Side-chain substitutions in a minibinder against a DUF4177 domain-containing protein

The target was a DUF4177 domain-containing protein from a Flavobacteriales bacterium.

Target sequence: MKKLLFLLFIALGPMVSAQTLHDFATVEFSPAIRKLGVFSSAMPSKVVDLKVVHMDKSQMDILSFFQEVQDMEKLGWEVTSQDVVSLDKGVHMYVWSMRKPKP

Starting binder sequence: MKSRNRIMLFFFRVGGNKVRVQIFQYNPESNEVEQVKADKAGVYDVNDEEAYEEVLSILEEFQKEFGISEKVFRQYEEQLKKFWDYYRKQ

The two are predicted to dock like this:
Amino acid sequence: MKKLLFLLFIALGPMVSAQTLHDFATVEFSPAIRKLGVFSSAMPSKVVDLKVVHMDKSQMDILSFFQEVQDMEKLGWEVTSQDVVSLDKGVHMYVWSMRKPKP
Amino acid sequence: MKSRNRIMLFFFRVGGNKVRVQIFQYNPESNEVEQVKADKAGVYDVNDEEAYEEVLSILEEFQKEFGISEKVFRQYEEQLKKFWDYYRKQ
Repeated sequence: MKKLLFLLFIALGPMVSAQTLHDFATVEFSPAIRKLGVFSSAMPSKVVDLKVVHMDKSQMDILSFFQEVQDMEKLGWEVTSQDVVSLDKGVHMYVWSMRKPKP
Repeated sequence: MKSRNRIMLFFFRVGGNKVRVQIFQYNPESNEVEQVKADKAGVYDVNDEEAYEEVLSILEEFQKEFGISEKVFRQYEEQLKKFWDYYRKQ
């Protein structure tokens, strides 16, 4: 009797677990070509041409990227991974994944 | 609740097997980006294993100083390896 009830409770535990659904987004940043992209099925996707603010192009482009991520975090998005993809001619694309719990 | 101090590694070739490594830090409270460890950032030979270890040690110092979680640190370490391998193949 006690062993059967224990096994039943173990078997029922996973069945009552809540699953959190999320929306997903990717923020893509390519400083060498001055592109910033936000792609998501939960919000309009956009691609922004970044302006040159300083002759040191790497520093200027980086602020715009971090500001976009922070703005999304203020809307409830969370960074889940920080990746980079290298392309030809020294072009690197930072690809950050973000998620937001569904209501 | 959010990560407070994030970094971005930036690499570009300066000639031959040499790359310049820059580490930028974003401060979400001030909304500013600054180059950090600039006295240790510089030009590295991607064929020099000691140079790789030196850049990795800079990241490890950063991890300790700012309490960066192991999960986030591994993402930065993976980026370092990807950049290093990319420039070694050129």

All structures and binding changes described here are predictions of a computational model rather than experimental observations.

The first candidate, carrying F24Q and P28R, was predicted to bind far more weakly than the starting design, which remained the template. The binder's Phe24 had rested against target Gln59 and Ile62, whereas its Pro28 only grazed target Gln70. No reliable complex was obtained, but replacing a buried ring surface with a polar amide was a plausible cause.

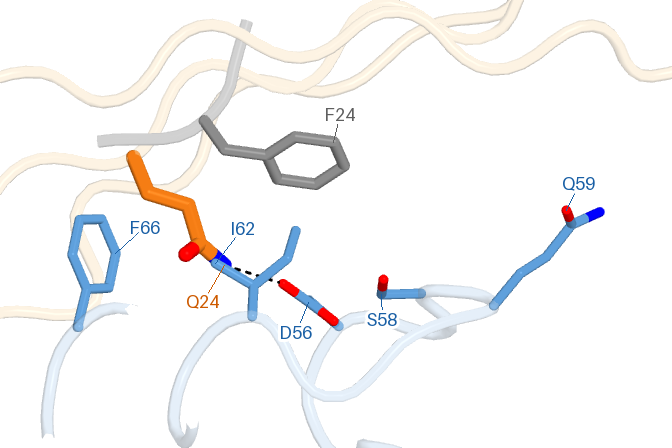
The F24Q site near target Gln59, Ile62 and Phe66, with the old side chain in gray, the new one in orange and target residues in blue. Here and below, any dashes link polar atoms that lie close in one sampled model; the text counts only contacts that most of the models share.

With R6E and F24R, predicted affinity also fell sharply, and the binder could not be placed with confidence. Its Arg6 had formed a salt bridge with target Glu73 and lain against Phe66, Val79 and Trp96. A glutamate there might repel Glu73, while an arginine at position 24 would bring a charge to the nonpolar target Ile62.

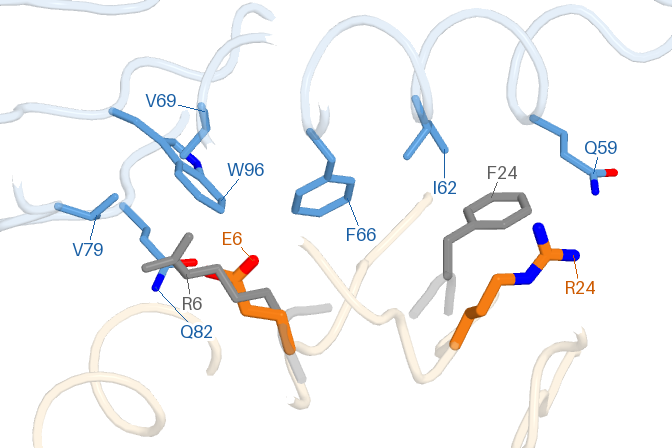
R6E and F24R laid onto the earlier pose, with target Ile62, Phe66, Val79 and Trp96.

The combination of M8L and Y26F was predicted to bind more tightly and became the template. Leu8, on the binder's first strand, kept methionine's contacts with target Phe29, Ile62, Phe65, Phe66 and Tyr94. Phe26, on the second strand, gave up a hydrogen bond to target Gln70 but stayed against Leu63, Phe66 and Gln70, and binder Val33 now reached target Phe66. A less flexible aliphatic chain and a less polar ring may both suit this hydrophobic patch, although their contributions were not separated.

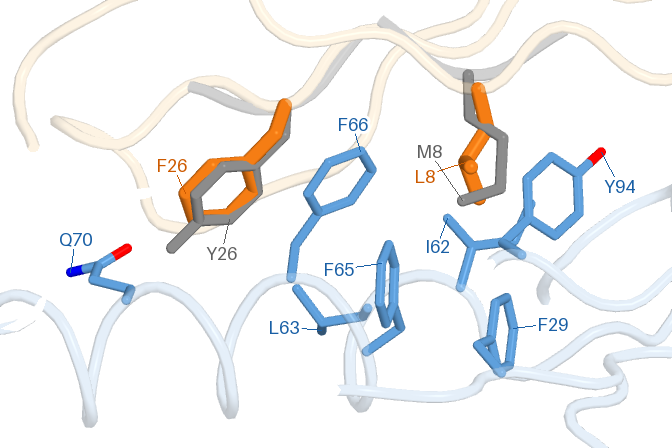
M8L and Y26F among target Phe29, Leu63, Phe65, Phe66, Gln70 and Tyr94.

Y76H and K82R, both in the binder's second helix, together scored far below the template and yielded no dependable pose. Tyr76 had hydrogen-bonded to target Gln82, and Lys82 had paired with target Asp83 while touching Val84. The shorter histidine may have fallen short of its partner, and arginine offers the same charge in a different shape, but the old contacts did not account for so large a loss.

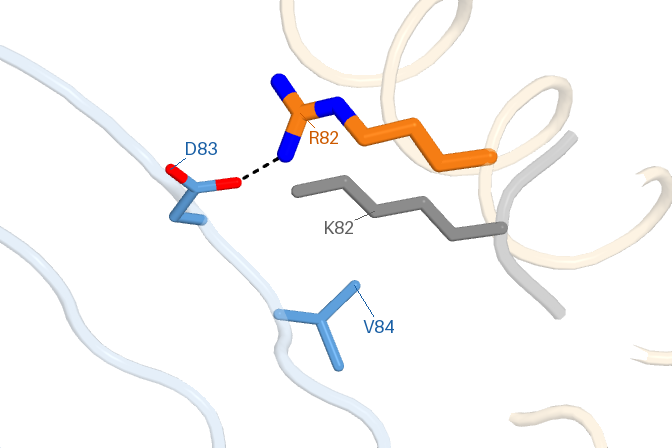
K82R beside target Asp83 and Val84.

A candidate with R6L and F83V was favored by the calculation and was carried forward as the template. Leu6 exchanged arginine's contacts with target Glu73, Val79 and Trp96 for contacts with Phe66, Val69 and Gln70, and binder Arg4 took over the salt bridge to Glu73. Binder Val83 retained target His92 but, unlike phenylalanine, did not reach Val84 or Tyr94. Elsewhere in the binder, Phe11 gained contact with target His92, Leu9 lost its backbone hydrogen bond to target Tyr94, and Tyr76 left target Gln82. The pair may have added nonpolar packing without sacrificing the ion pair, though neither substitution was tested alone.

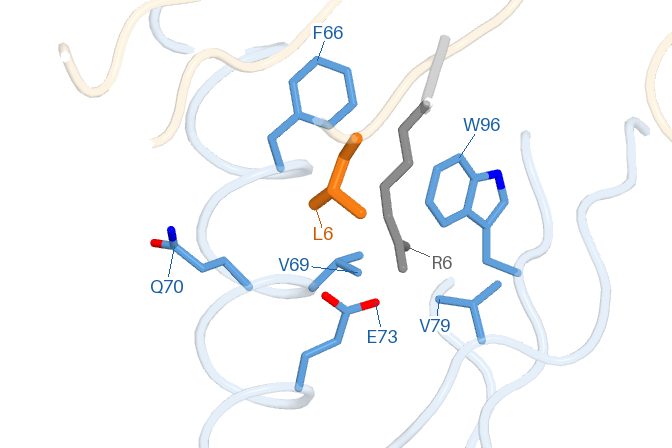
R6L with target Phe66, Val69, Gln70, Glu73, Val79 and Trp96.

K2P with F12E left predicted affinity essentially unchanged, and the template was retained. Binder position 2 had no stable target contact in either form, and position 12 merely brushed target His92 before and after. Such marginal involvement probably explained why a charge could replace the ring.

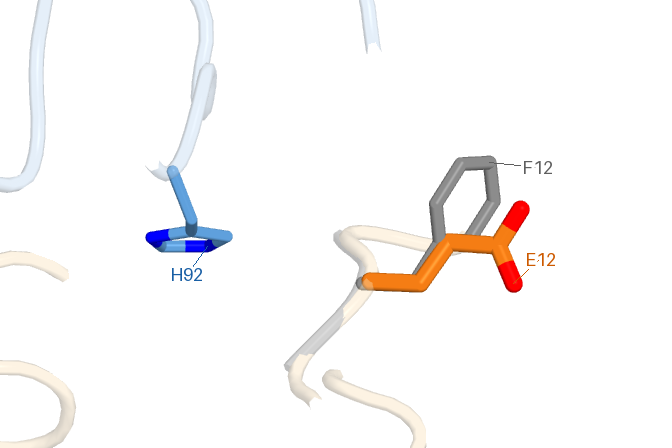
F12E next to target His92.

The candidate bearing F11I and Q79M was predicted to bind much worse. Binder Ile11 kept the backbone hydrogen bond to target Tyr94 but lost the ring's contact with His92. Binder Met79 spread over target Gln82, Asp83, Val84 and Tyr94, yet could not reproduce glutamine's hydrogen bond to the Gln82 backbone. Contacts from binder Arg4 and Arg13 also lapsed. Broader nonpolar coverage apparently did not repay the specific interactions lost.

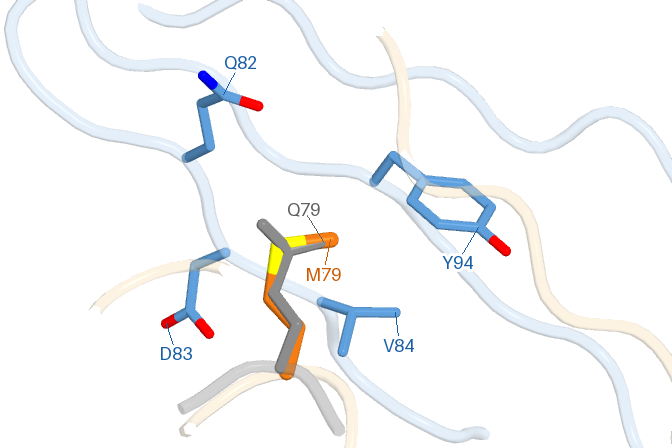
Q79M against target Gln82, Asp83, Val84 and Tyr94.

Introducing L8F and K82Q caused a large fall in predicted affinity. Binder Phe8 touched the same target aromatics as leucine, and Ile62 besides, so no loss was evident there, though crowding was possible. The neutral glutamine at binder position 82 forfeited the salt bridge to target Asp83 and only skimmed Val84, making it the more visible liability.

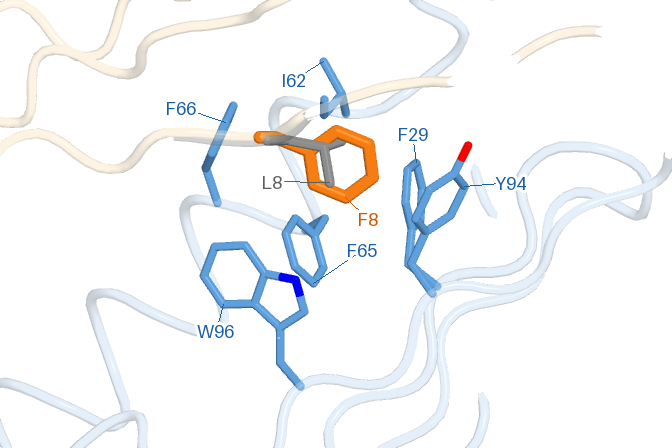
L8F surrounded by target Phe29, Ile62, Phe65, Phe66, Tyr94 and Trp96.

N17D and R88A together scored level with the template. Neither binder position, one in a loop and the other near the end of the second helix, engaged the target steadily before or after. Charge at these sites seemed to matter little.

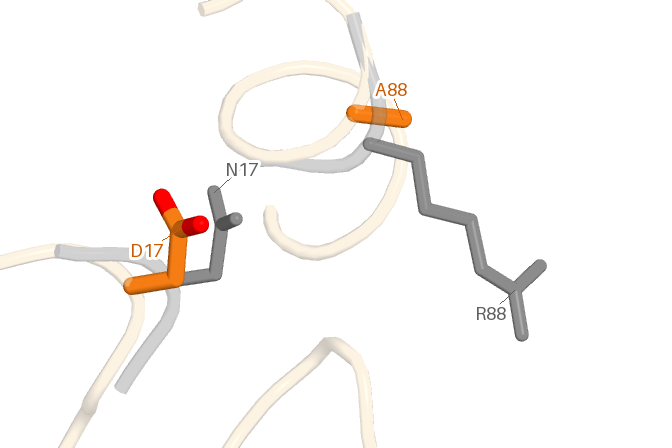
N17D and R88A, with no target residue close enough to be drawn.

The calculation was similarly indifferent to I7Y with V72L. Tyrosine at binder position 7, like isoleucine, only grazed target Phe66, Gln82 and Trp96. Binder Leu72 settled more firmly against target Gln82, and binder Lys71 gained a hydrogen bond to the target Thr80 backbone, while binder Arg4 lost some contact with target Glu73. These peripheral changes may have been too small to matter.

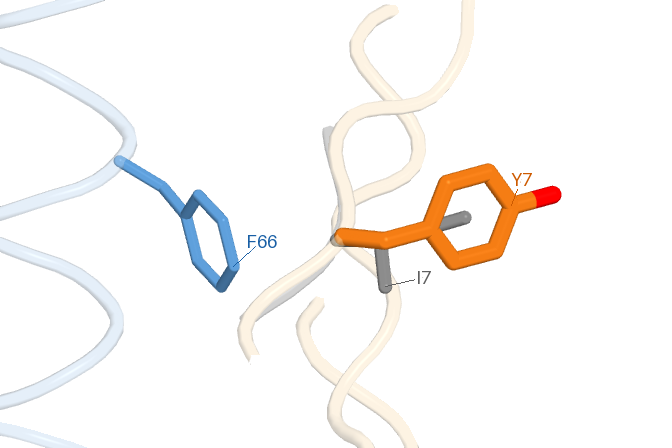
I7Y near target Phe66.

A candidate combining F10M and Y86F was predicted to bind about as well as the template. Binder Met10 preserved the contacts with target Pro31 and Tyr94 and added Met60 and Ile62. Binder Phe86 still lay along target Ser86, Leu87 and Gly90, but lacked tyrosine's hydrogen bonds to the backbone of Leu87, Lys89 and Gly90. Either the hydroxyl contributed little or the methionine compensated for it.

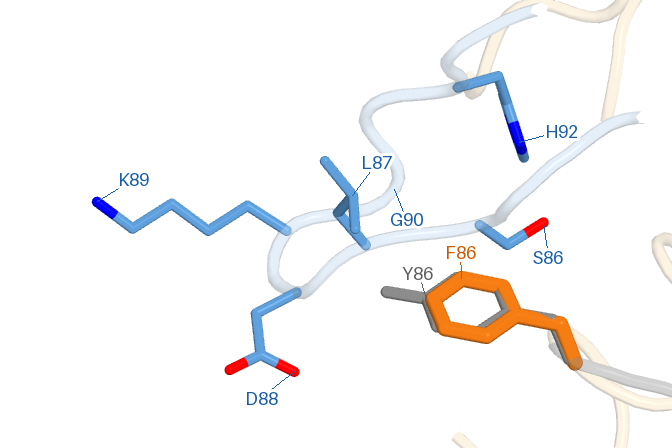
Y86F along target Ser86, Leu87, Lys89 and Gly90.

L8R with F26S was strongly disfavored, and no credible complex emerged. Binder Leu8 had sat among target Phe29, Phe65, Phe66, Tyr94 and Trp96, where a charge would probably be costly to bury. Serine at binder position 26 would also uncover much of target Leu63 and Phe66, which the ring had shielded.

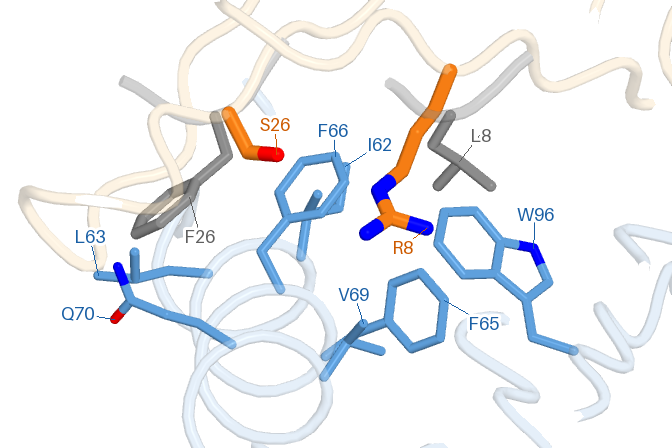
L8R and F26S laid onto the earlier pose, with target Leu63, Phe65, Phe66, Gln70 and Trp96.

The F24N and N31M candidate was predicted to bind more weakly. Binder Asn24 still touched target Ile62 and Phe66, but offered these nonpolar residues a small amide in place of a ring, consistent with the earlier polar replacements. Binder Met31 lay against target Gln67 and Gln70 without asparagine's hydrogen bond to Gln67. Either mismatch could have contributed.

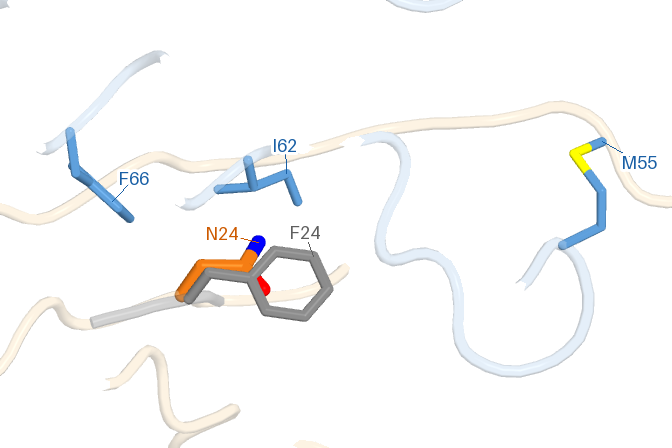
F24N with target Met55, Ile62 and Phe66.

Predicted affinity held steady with M1G and K2P. The binder's two N-terminal residues went from having no persistent contact to lightly touching target Glu73, which suggested that they lay outside the working interface.

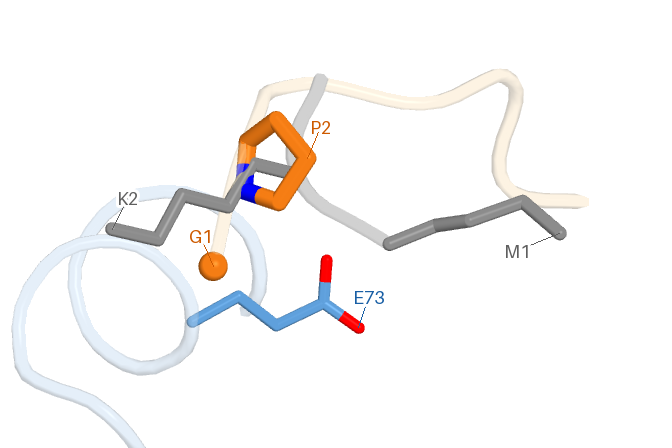
M1G and K2P near target Glu73, with the old binder laid onto the new pose.

L6W paired with K82E scored far below the template. Binder Trp6 kept leucine's partners and extended to target Glu73, Val79 and Trp96, while binder Glu82 lost the salt bridge to target Asp83 and lay against Lys89. The binder shifted, its Phe11 backbone bonding to target His92 instead of Tyr94 and its Phe24 leaving target Phe66. The bulky indole may have displaced the strand, and the reversed charge may have been repelled by Asp83.

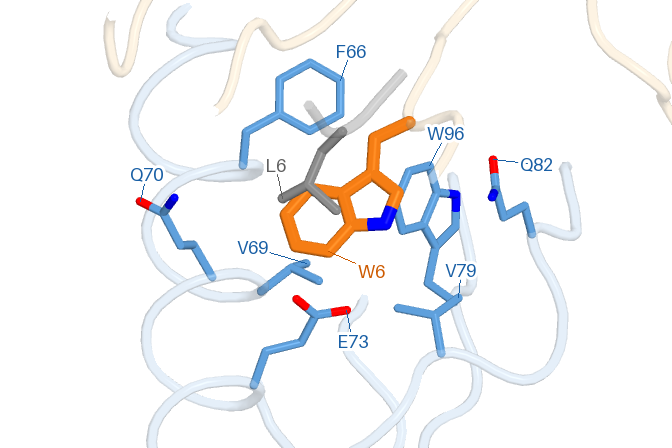
L6W with target Phe66, Val69, Gln70, Glu73, Val79 and Trp96.

With L9I and F11L, the binder was predicted to bind worse. Its Ile9 gained a backbone hydrogen bond to target Tyr94, whereas its Leu11 bonded to the His92 backbone instead of Tyr94 and lost the ring's packing. Binder Arg4 lost its salt bridge to target Glu73, and binder Lys71 paired with target Glu78 but approached the like-charged Arg99. The pattern suggested a less favorable pairing of binder and target strands.

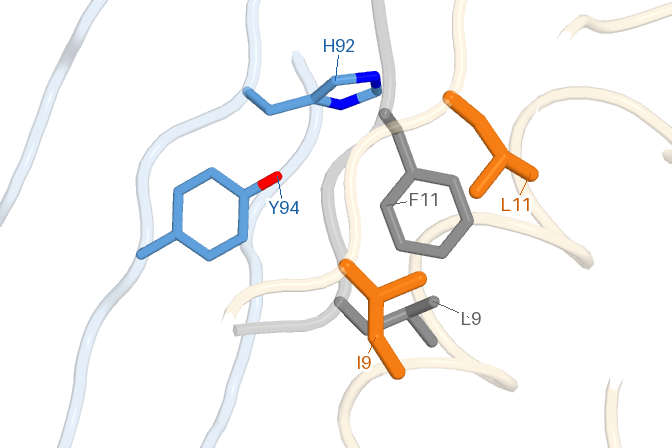
L9I and F11L beside target His92 and Tyr94.

Predicted affinity dropped steeply for F11Y with R13T. Binder Tyr11 left target His92 and Tyr94 for Met60, and binder Thr13 lost arginine's contact with target Gly90. In the altered pose, binder Leu6 separated from target Phe66 and Val69, and binder Leu8 from target Phe29. Either the added hydroxyl or the shortened side chain at position 13 might have unseated the strand.

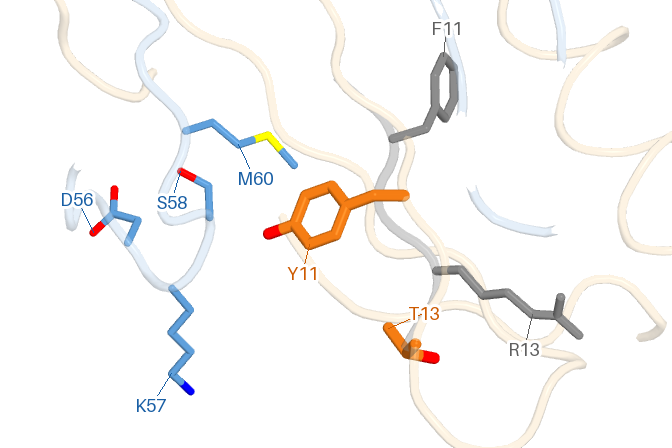
F11Y and R13T near target Asp56, Lys57, Ser58 and Met60, with the old binder laid onto the new pose.

I7E with Y86F was neither favored nor disfavored. Binder Glu7 remained at the fringe of target Phe66, Gln82 and Trp96. Binder Phe86 again kept the ring contacts and lost the hydrogen bonds to the target backbone. Because this occurred without F10M, it strengthened the inference that the hydroxyl was dispensable.

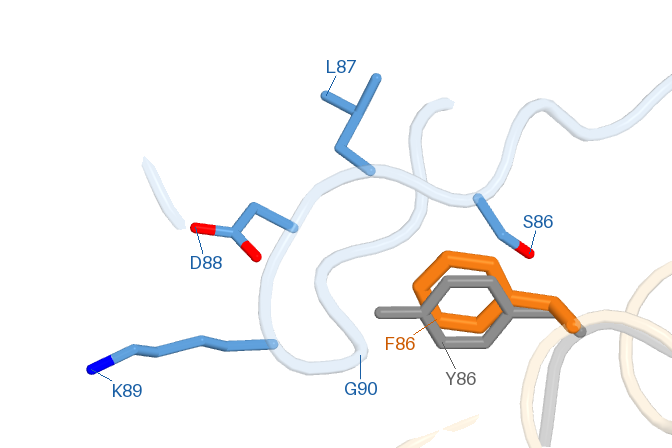
Y86F beside target Ser86, Leu87, Asp88, Lys89 and Gly90.

The candidate with F11E and Y86R scored below the template. Binder Glu11 moved from target His92 and Tyr94 to Met60, and binder Arg86 retained only target Ser86, losing the rest of tyrosine's contacts and its hydrogen bonds. The pose again shifted, pulling binder Leu6 and Leu8 away from some of their hydrophobic partners. Charged chains appeared to be poor replacements for one or both rings.

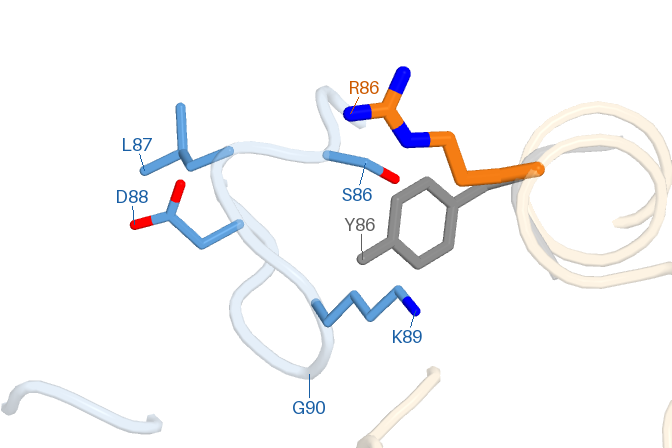
Y86R with target Ser86, Leu87, Asp88, Lys89 and Gly90.

The best design overall was therefore the template carrying R6L, M8L, Y26F and F83V, which was predicted to bind far more tightly than the starting design and had a confidently modelled interface.

Final binder sequence: MKSRNLILLFFFRVGGNKVRVQIFQFNPESNEVEQVKADKAGVYDVNDEEAYEEVLSILEEFQKEFGISEKVFRQYEEQLKKVWDYYRKQ

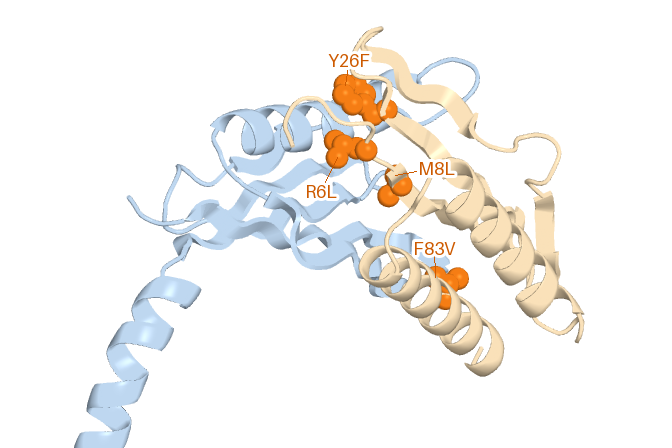
The whole final complex, with the target in pale blue, the binder in pale orange and the side chains that differ from the start as orange spheres.

Taken together, the predictions favored nonpolar coverage of the target's helical face around Ile62, Leu63 and Phe66 and the adjoining aromatics Phe29, Phe65, Tyr94 and Trp96. The preferred binder residues were leucine at positions 6 and 8 and phenylalanine at 24 and 26, supported by Val33. Candidates with polar or charged replacements here, or larger rings at 6 or 8, were disfavored, although every substitution was assessed alongside another.

Along the target's strands, the predictions favored keeping binder Phe11 against His92 with its backbone bonded to Tyr94, and binder Lys82 paired with Asp83. Every candidate that altered either scored lower, even with tyrosine at 11 or arginine at 82. An aromatic ring at binder position 86, with or without a hydroxyl, suited target Ser86, Leu87 and Gly90, and valine sufficed at position 83. The best design also held polar links from binder Arg4, Asn31, Gln79 and Tyr87 to target Glu73, Gln67, the Gln82 backbone and His92, respectively, while binder positions 1, 2, 7, 10, 12, 17, 72 and 88 tolerated the changes tried. The calculation thus argued against burying polar groups in the hydrophobic patch, trading hydrogen bonds for bulk, or displacing the binder's first strand.